The binder covers a surface of the BPL/LPL catalytic domain of Haemophilus influenzae BirA where a largely nonpolar helical patch lies beside the edge of a β-strand. It is a 64-residue minibinder that meets this surface mainly through its first helix and fourth strand. All structures and outcomes described here are computed rather than measured.

Target sequence: QISTALFPYSIHYQPIISSTNEWILQNILSLKKGDLCVAEYQTAGRGRRGRQWLSPFAGQIMFSFYWAFDPKKSIEGLSLVIGLAIAEVLNVQVKWPNDILFDERKLGGILVEIANHKNGMLNLVIGIGINVSLSKQTEISQPYAEVCEIDPDVERQTLLPKLIQHLYTRLNIFE

Starting binder: MKIIVDAASSISDETLDELAAIFRKLFKDAKSVDITVNVHDDGSRTMIVLVDDDDDDVIYIFIR

Backbone model:
């Protein structure tokens, strides 16, 4: 699917996890710039412990990655670069600094955190969550959007590499 | 590509200038990047970024 020549980064799959950002933070000493952690999350949020495992499909793309900048680099506008990269792939809107929208409904979110790392760089953990095709077992009263509204044939396995590749391209230009 | 930035009146002109610079950097390889800012009666601004005179793909960015 993805050529190793086009994607030289390590992918760490954690099917169920509290936070992909936290995983990157906890493991950052063993990671290289661009390495990422991918999770499957249920979209029902904070379901009660053990009572109901709704759909086995999370229906979202949830990932975090490690990025590093020159310590003198201003990262003002970074979330815009991230949001724009996502919007370019998906033909969606950005509510800067952290929200991705479609038709005024939240499609996804961005979370940027600073990491402590003793390598002399400005080290960041960047988390992204995108609703793709959520299970319909619950109707959510607060509106949210899904990529499947834009592209009914979307598959997370195809979409994720496109998002990551374009995002990394834009981040390399921003550096 | 056409990017439309809808900025609330509370957003400084300095912030908009920085965003314009970011757009010019991101599209440095484009044939053209035209950026205009329209100021509305309520102090809000619309920044329009037109890349390669191409308005087929429109991306909206809201800054509040």
């Amino acid at each position: 699917q993805i050529s190793t020549a086009l994607f030289p980064y390590s992918i760490h799959y954690q099917p169920i996890i509290s936070s992909t950002n936290e995983w990157i933070l906890q493991n950052i000493l063993s990671l290289k710039k661009g390495d990422l952690c991918v999770a499957e999350y249920q979209t029902a949020g904070r379901g009660r412990r053990g009572r109901q495992w709704l759909s086995p499909f999370a229906g979202q793309i949830m990932f975090s990655f490690y990025w590093a900048f020159d310590p003198k680099k201003s990262i003002e506008g970074l979330s815009l670069v991230i949001g724009l990269a996502i919007a370019e792939v998906l033909n969606v809107q950005v509510k800067w600094p952290n929200d991705i929208l479609f038709d005024e409904r939240k499609l996804g979110g961005i979370l940027v955190e600073i990491a402590n790392h003793k390598n002399g760089m400005l080290n960041l953990v960047i988390g992204i969550g995108i609703n793709v095709s959520l299970s319909k077992q619950t109707e959510i009263s607060q509106p949210y959007a899904e990529v499947c509204e834009i592209d009914p044939d979307v598959e997370r396995q195809t979409l994720l590499p496109k998002l990551i590749q374009h995002l990394y391209t834009r981040l390399n230009i921003f550096e | 590509m056409k990017i439309i930035v809808d900025a609330a009146s509370s957003i400084s002109d300095e912030t908009l200038d920085e965003l314009a610079a970011i757009f010019r950097k991101l599209f440095k390889d484009a044939k053209s990047v035209d950026i205009t800012v329209n100021v509305h009666d309520d102090g809000s601004r619309t920044m329009i970024v037109l890349v390669d005179d191409d308005d087929d793909d429109v991306i909206y960015i809201f800054i509040r």

Each round edits the parent, the best binder so far, and is judged against it. Edited positions always belong to the binder.

Round 1 combines I to T at position 22, K to R at position 28 and D to Q at position 57. I22, in the first helix, rests against target G77 and F174, while loop residue K28 and fourth-strand D57 have no steady partner. Together the edits are expected to enhance affinity greatly, and all enter the parent. T22 lies against target L80 and F174, and R28 touches target I173 and hydrogen-bonds to its backbone. Q57 hydrogen-bonds to target N91 and the backbone of E88. The new bonds may help, as may removing a negative charge near E88, but no single edit can take the credit.

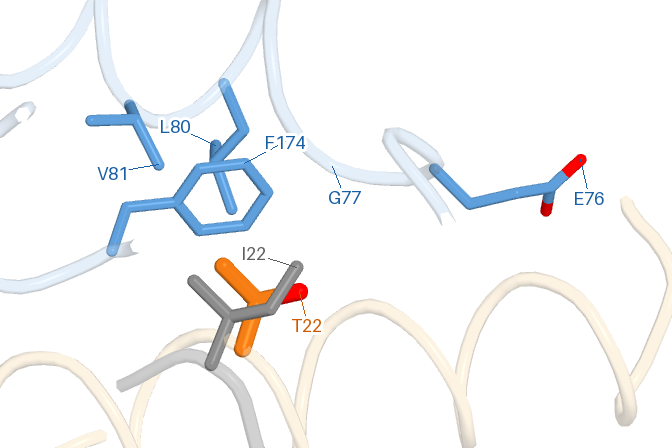
I to T at position 22 beside target G77, L80 and F174, with the old side chain gray, the new one orange and target residues blue. Here and below, any dashes link polar atoms that lie close in one sampled model; the text follows the consensus of the predictions, so the two can differ.

Round 2 changes L to F at position 19, where the first helix contacts target L80. This is expected to enhance affinity, and it is carried forward. F19 keeps L80 and also reaches target W96, while binder Q57 gains a hydrogen bond to the backbone of target A87. Bridging the nonpolar side chains of L80 and W96 is the likely benefit.

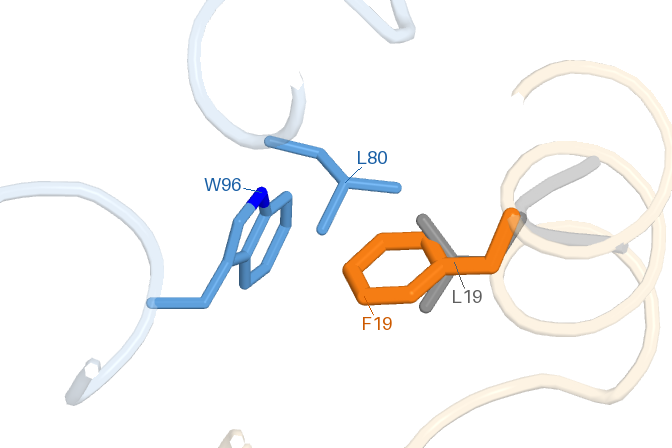
L to F at position 19, with target L80 and W96.

Round 3 makes the edit R to D at position 64, the binder's last residue, which has no lasting target contact in this parent. A large reduction in affinity is expected, so the parent stands. D64 finds no partner either, but the binder shifts: its I4 pairs with the backbone of target V94, and its T22 leaves target L80. Reversing the charge may favor another placement, though the local contacts do not explain the loss.

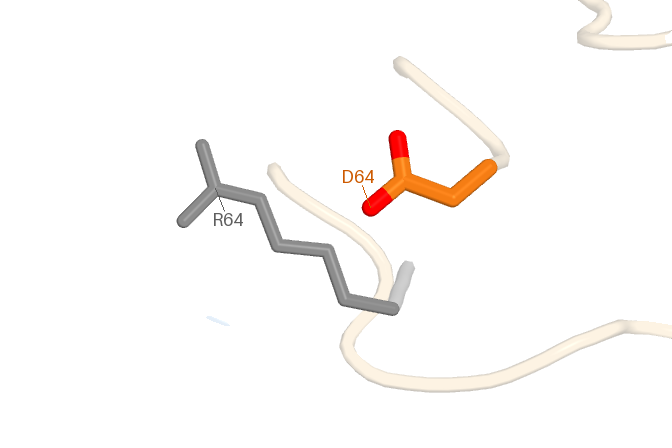
R to D at position 64, with the old binder laid onto the new pose and no target residue near enough to draw.

Round 4 tries F to A at position 27, a first-helix residue lying against target L84 and R170. The edit is expected to reduce affinity sharply and is dropped. The binder can no longer be placed on the target with confidence. A methyl group probably cannot fill the space of the ring, which may both anchor the helix and support the binder's fold.

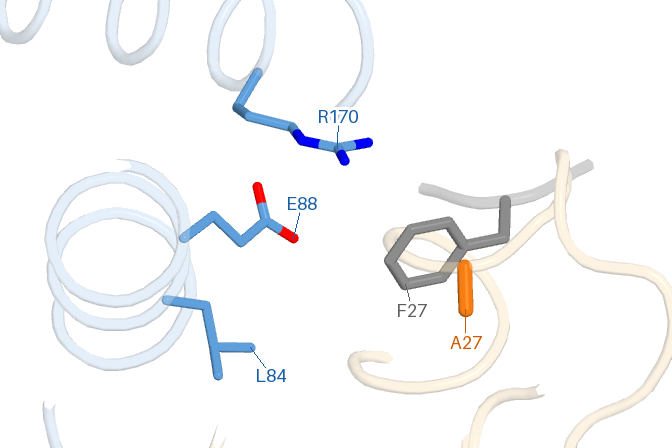
F to A at position 27, with target L84, E88 and R170.

Round 5 edits the fourth strand, with Y to R at position 60 and I to A at position 63. Y60 touches target Q93 and pairs with the backbone of V94, and I63 contacts target W96. Affinity is expected to be slightly enhanced, making this the new parent. R60 keeps the backbone pairing but gives up Q93. A63 only grazes W96, which binder T15 now contacts. Neither old side chain seems essential, though the source of the small gain is unclear.

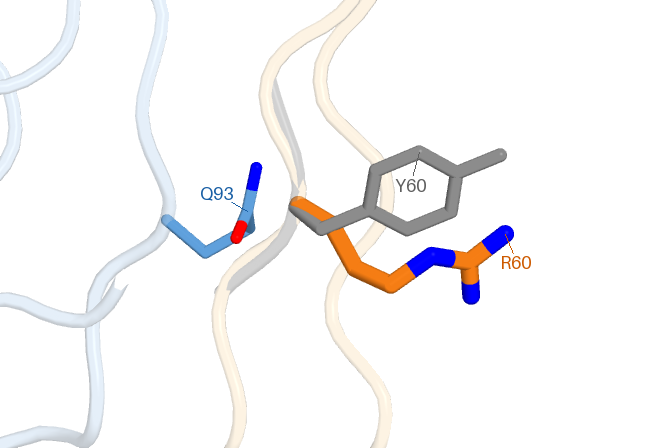
Y to R at position 60, with target Q93.

Round 6 pairs K to V at position 25 with I to W at position 61. K25, in the first helix, touches target F174 and hydrogen-bonds to its backbone, while fourth-strand I61 sits against target L80 and V94. The pair is expected to reduce affinity greatly, and neither edit is kept. V25 loses the hydrogen bond and scarcely reaches the target. W61 adds contacts with target G83, L84 and W96, but binder I3, F23 and I59 all lose L84. The bulky indole may crowd its neighbors off that patch, although its effect cannot be separated from that of V25.

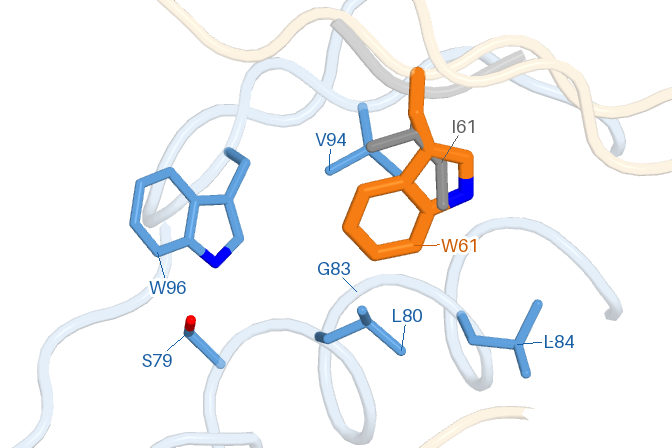
I to W at position 61, with target L80, G83, L84, V94 and W96.

Round 7 brings F to W at position 27 and I to E at position 59. F27 contacts target L84 and R170, and fourth-strand I59 lies against target L84, A87 and E88. Reduced affinity is expected, so the parent is retained. Both new residues keep the same partners, but binder T22 loses target F174 and binder L26 loses target I173. A carboxylate beside nonpolar L84 and acidic E88 is a plausible cost, and the larger ring may also disturb the helix.

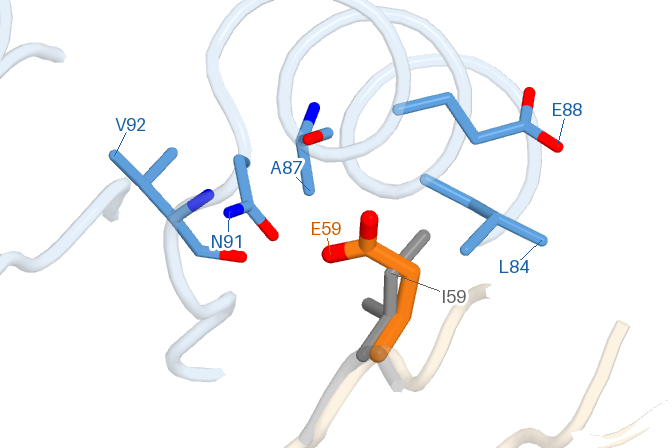
I to E at position 59, with target L84, A87 and E88.

Round 8 changes F to I at position 19, where the ring spans target L80 and W96. Expected affinity is about the same, and F19 stays. I19 reaches both residues, whereas the earlier leucine contacts only L80. This suggests that spanning them matters more than being aromatic.

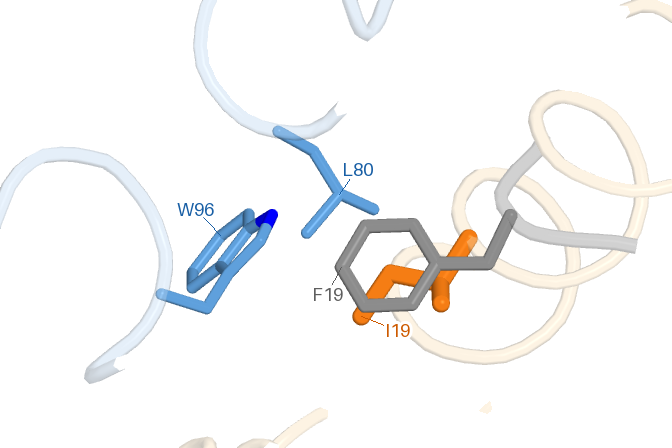
F to I at position 19, with target L80 and W96.

Round 9 makes the edit Q to N at position 57, whose amide hydrogen-bonds to target N91 and the backbone of E88. Little change in affinity is expected, and the parent keeps Q57. The shorter asparagine loses those bonds and only brushes N91, so they probably contribute little.

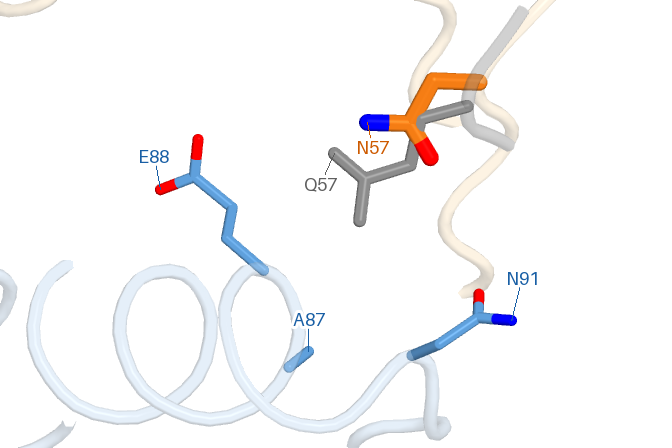
Q to N at position 57, with target A87, E88 and N91.

Round 10 tries E to F at position 18, a first-helix residue touching the similarly charged target E76. The edit is expected to leave affinity roughly unchanged and is not adopted. F18 removes the charge conflict and contacts target E76, G77 and W96. Meanwhile binder F23 loses target L84, and binder L26 loses target V81 and F174. Gains at one part of the helix may be offset further along it.

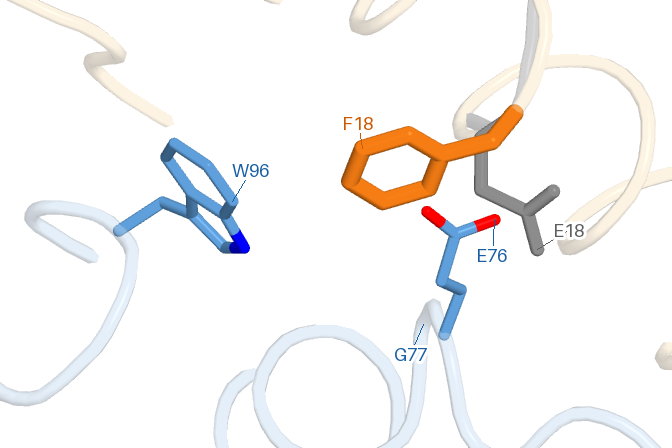
E to F at position 18, with target E76, G77 and W96.

Round 11 combines I to Y at position 11, T to W at position 22 and R to H at position 64. Loop residue I11 grazes target W96, T22 contacts target L80 and F174, and in this parent R64 forms a salt bridge with target E104. The set is expected to reduce affinity substantially and is discarded. Y11 settles against W96, and H64 touches target K95 without the salt bridge. W22 spreads over target E76, G77, L78, L80, V81 and F174 and hydrogen-bonds to the E76 backbone, while binder F19 loses L80. Crowding by tryptophan and loss of the arginine's charge are both possible causes.

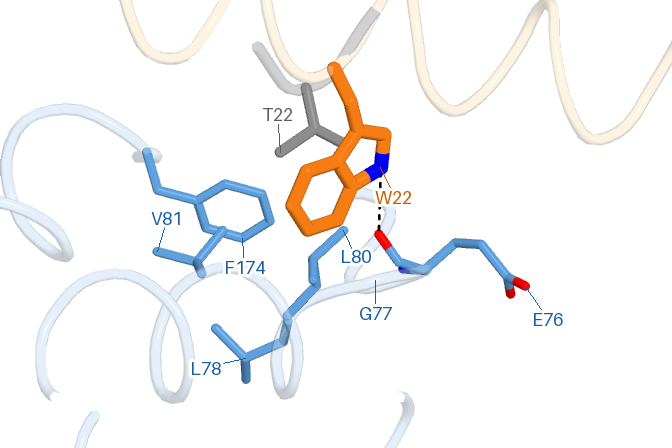
T to W at position 22, with target E76, G77, L78, L80, V81 and F174.

Round 12 pairs M to W at position 1 with T to V at position 15. First-strand M1 touches target E88, and first-helix T15 touches target W96. The prediction is for reduced affinity, leaving the parent in place. Both new side chains keep those partners, but binder F23 loses target L84, binder F27 loses target R170, and binder Q57 loses its bond to E88. The edits may unsettle nearby packing, though which is responsible is unknown.

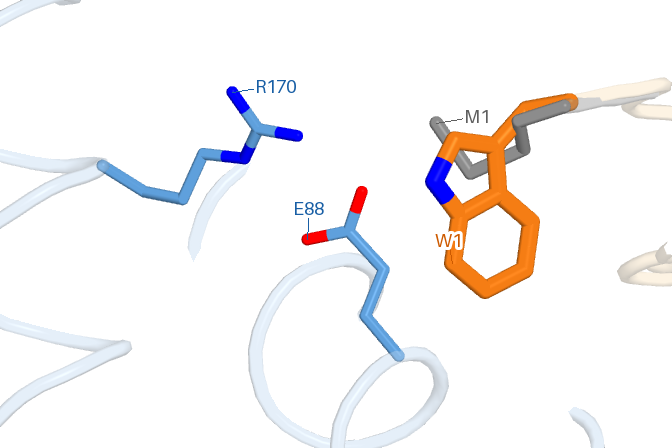
M to W at position 1, with target E88 and R170.

Round 13 brings M to K at position 1 and Q to P at position 57. M1 rests on target E88, and Q57 hydrogen-bonds to that residue's backbone and to target N91. Affinity is expected to hold about level, and the parent is unchanged. K1 forms a salt bridge with E88 but also approaches the positive target R170, while P57 makes no steady contact. These effects may cancel, or each may simply be small.

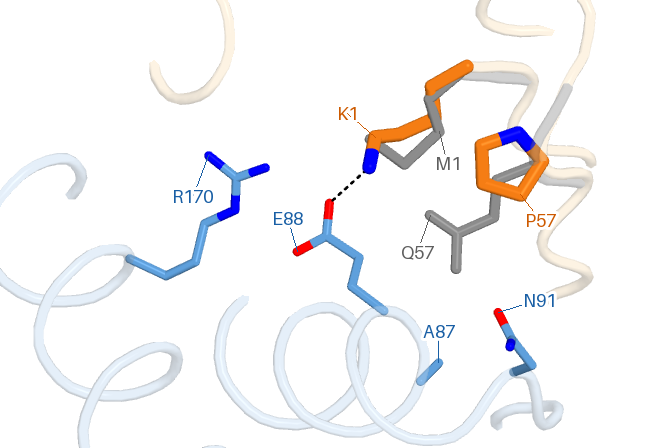
M to K at position 1 and Q to P at position 57, with target A87, E88, N91 and R170.

Round 14 changes F to Y at position 19 and K to Y at position 25. F19 spans target L80 and W96, and K25 touches target F174 and bonds to its backbone. No appreciable change in affinity is expected, so neither edit is taken up. Y19 preserves both contacts. Y25 lies against target F174 and E175 and hydrogen-bonds to the E175 backbone. Each tyrosine appears to do much the same job as the residue it replaces.

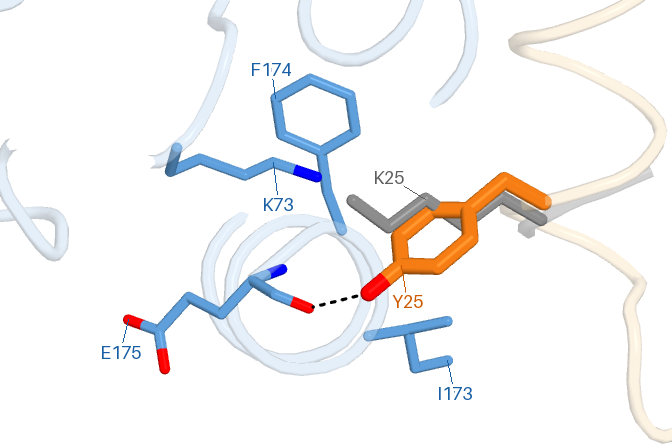
K to Y at position 25, with target K73, I173, F174 and E175.

The best design overall is the parent from round 5, carrying F19, T22, R28, Q57, R60 and A63. Its interface is predicted with confidence, and its edits together are expected to enhance affinity greatly over the start.

Final binder: MKIIVDAASSISDETLDEFAATFRKLFRDAKSVDITVNVHDDGSRTMIVLVDDDDDQVIRIFAR

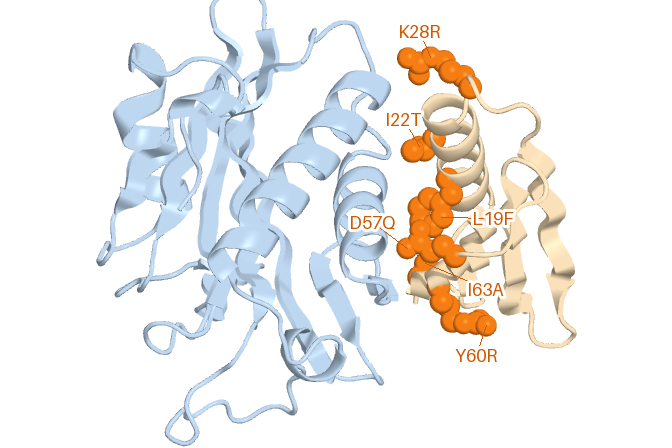
The final complex, with the target pale blue, the binder pale orange and side chains that differ from the start as orange spheres.

The predictions favor a binder whose first helix covers the target's nonpolar patch while its fourth strand, through positions 60 and 62, pairs with the backbone of target V94 and W96. On the helix, they favor phenylalanine at 27 against target L84 and R170, and a side chain at 19 that spans target L80 and W96, as F, I and Y all do. Binder F23 and L26 complete this face but are untested. On the strand, isoleucine suits 59 and 61, although the alternatives appear only alongside other edits.

Around this core, the favored design has a small residue at 22, hydrogen-bond donors at 25 and 28 for the target backbone at I173 to E175, an uncharged residue at 57, and arginine at 64 near target E104. Position 18 accepts either glutamate or phenylalanine. The clearest things to avoid are alanine at 27 and aspartate at 64. Combined edits also argue against an acid at 59 and tryptophan at 1, 22 or 61, where added bulk coincides with other binder residues losing their contacts.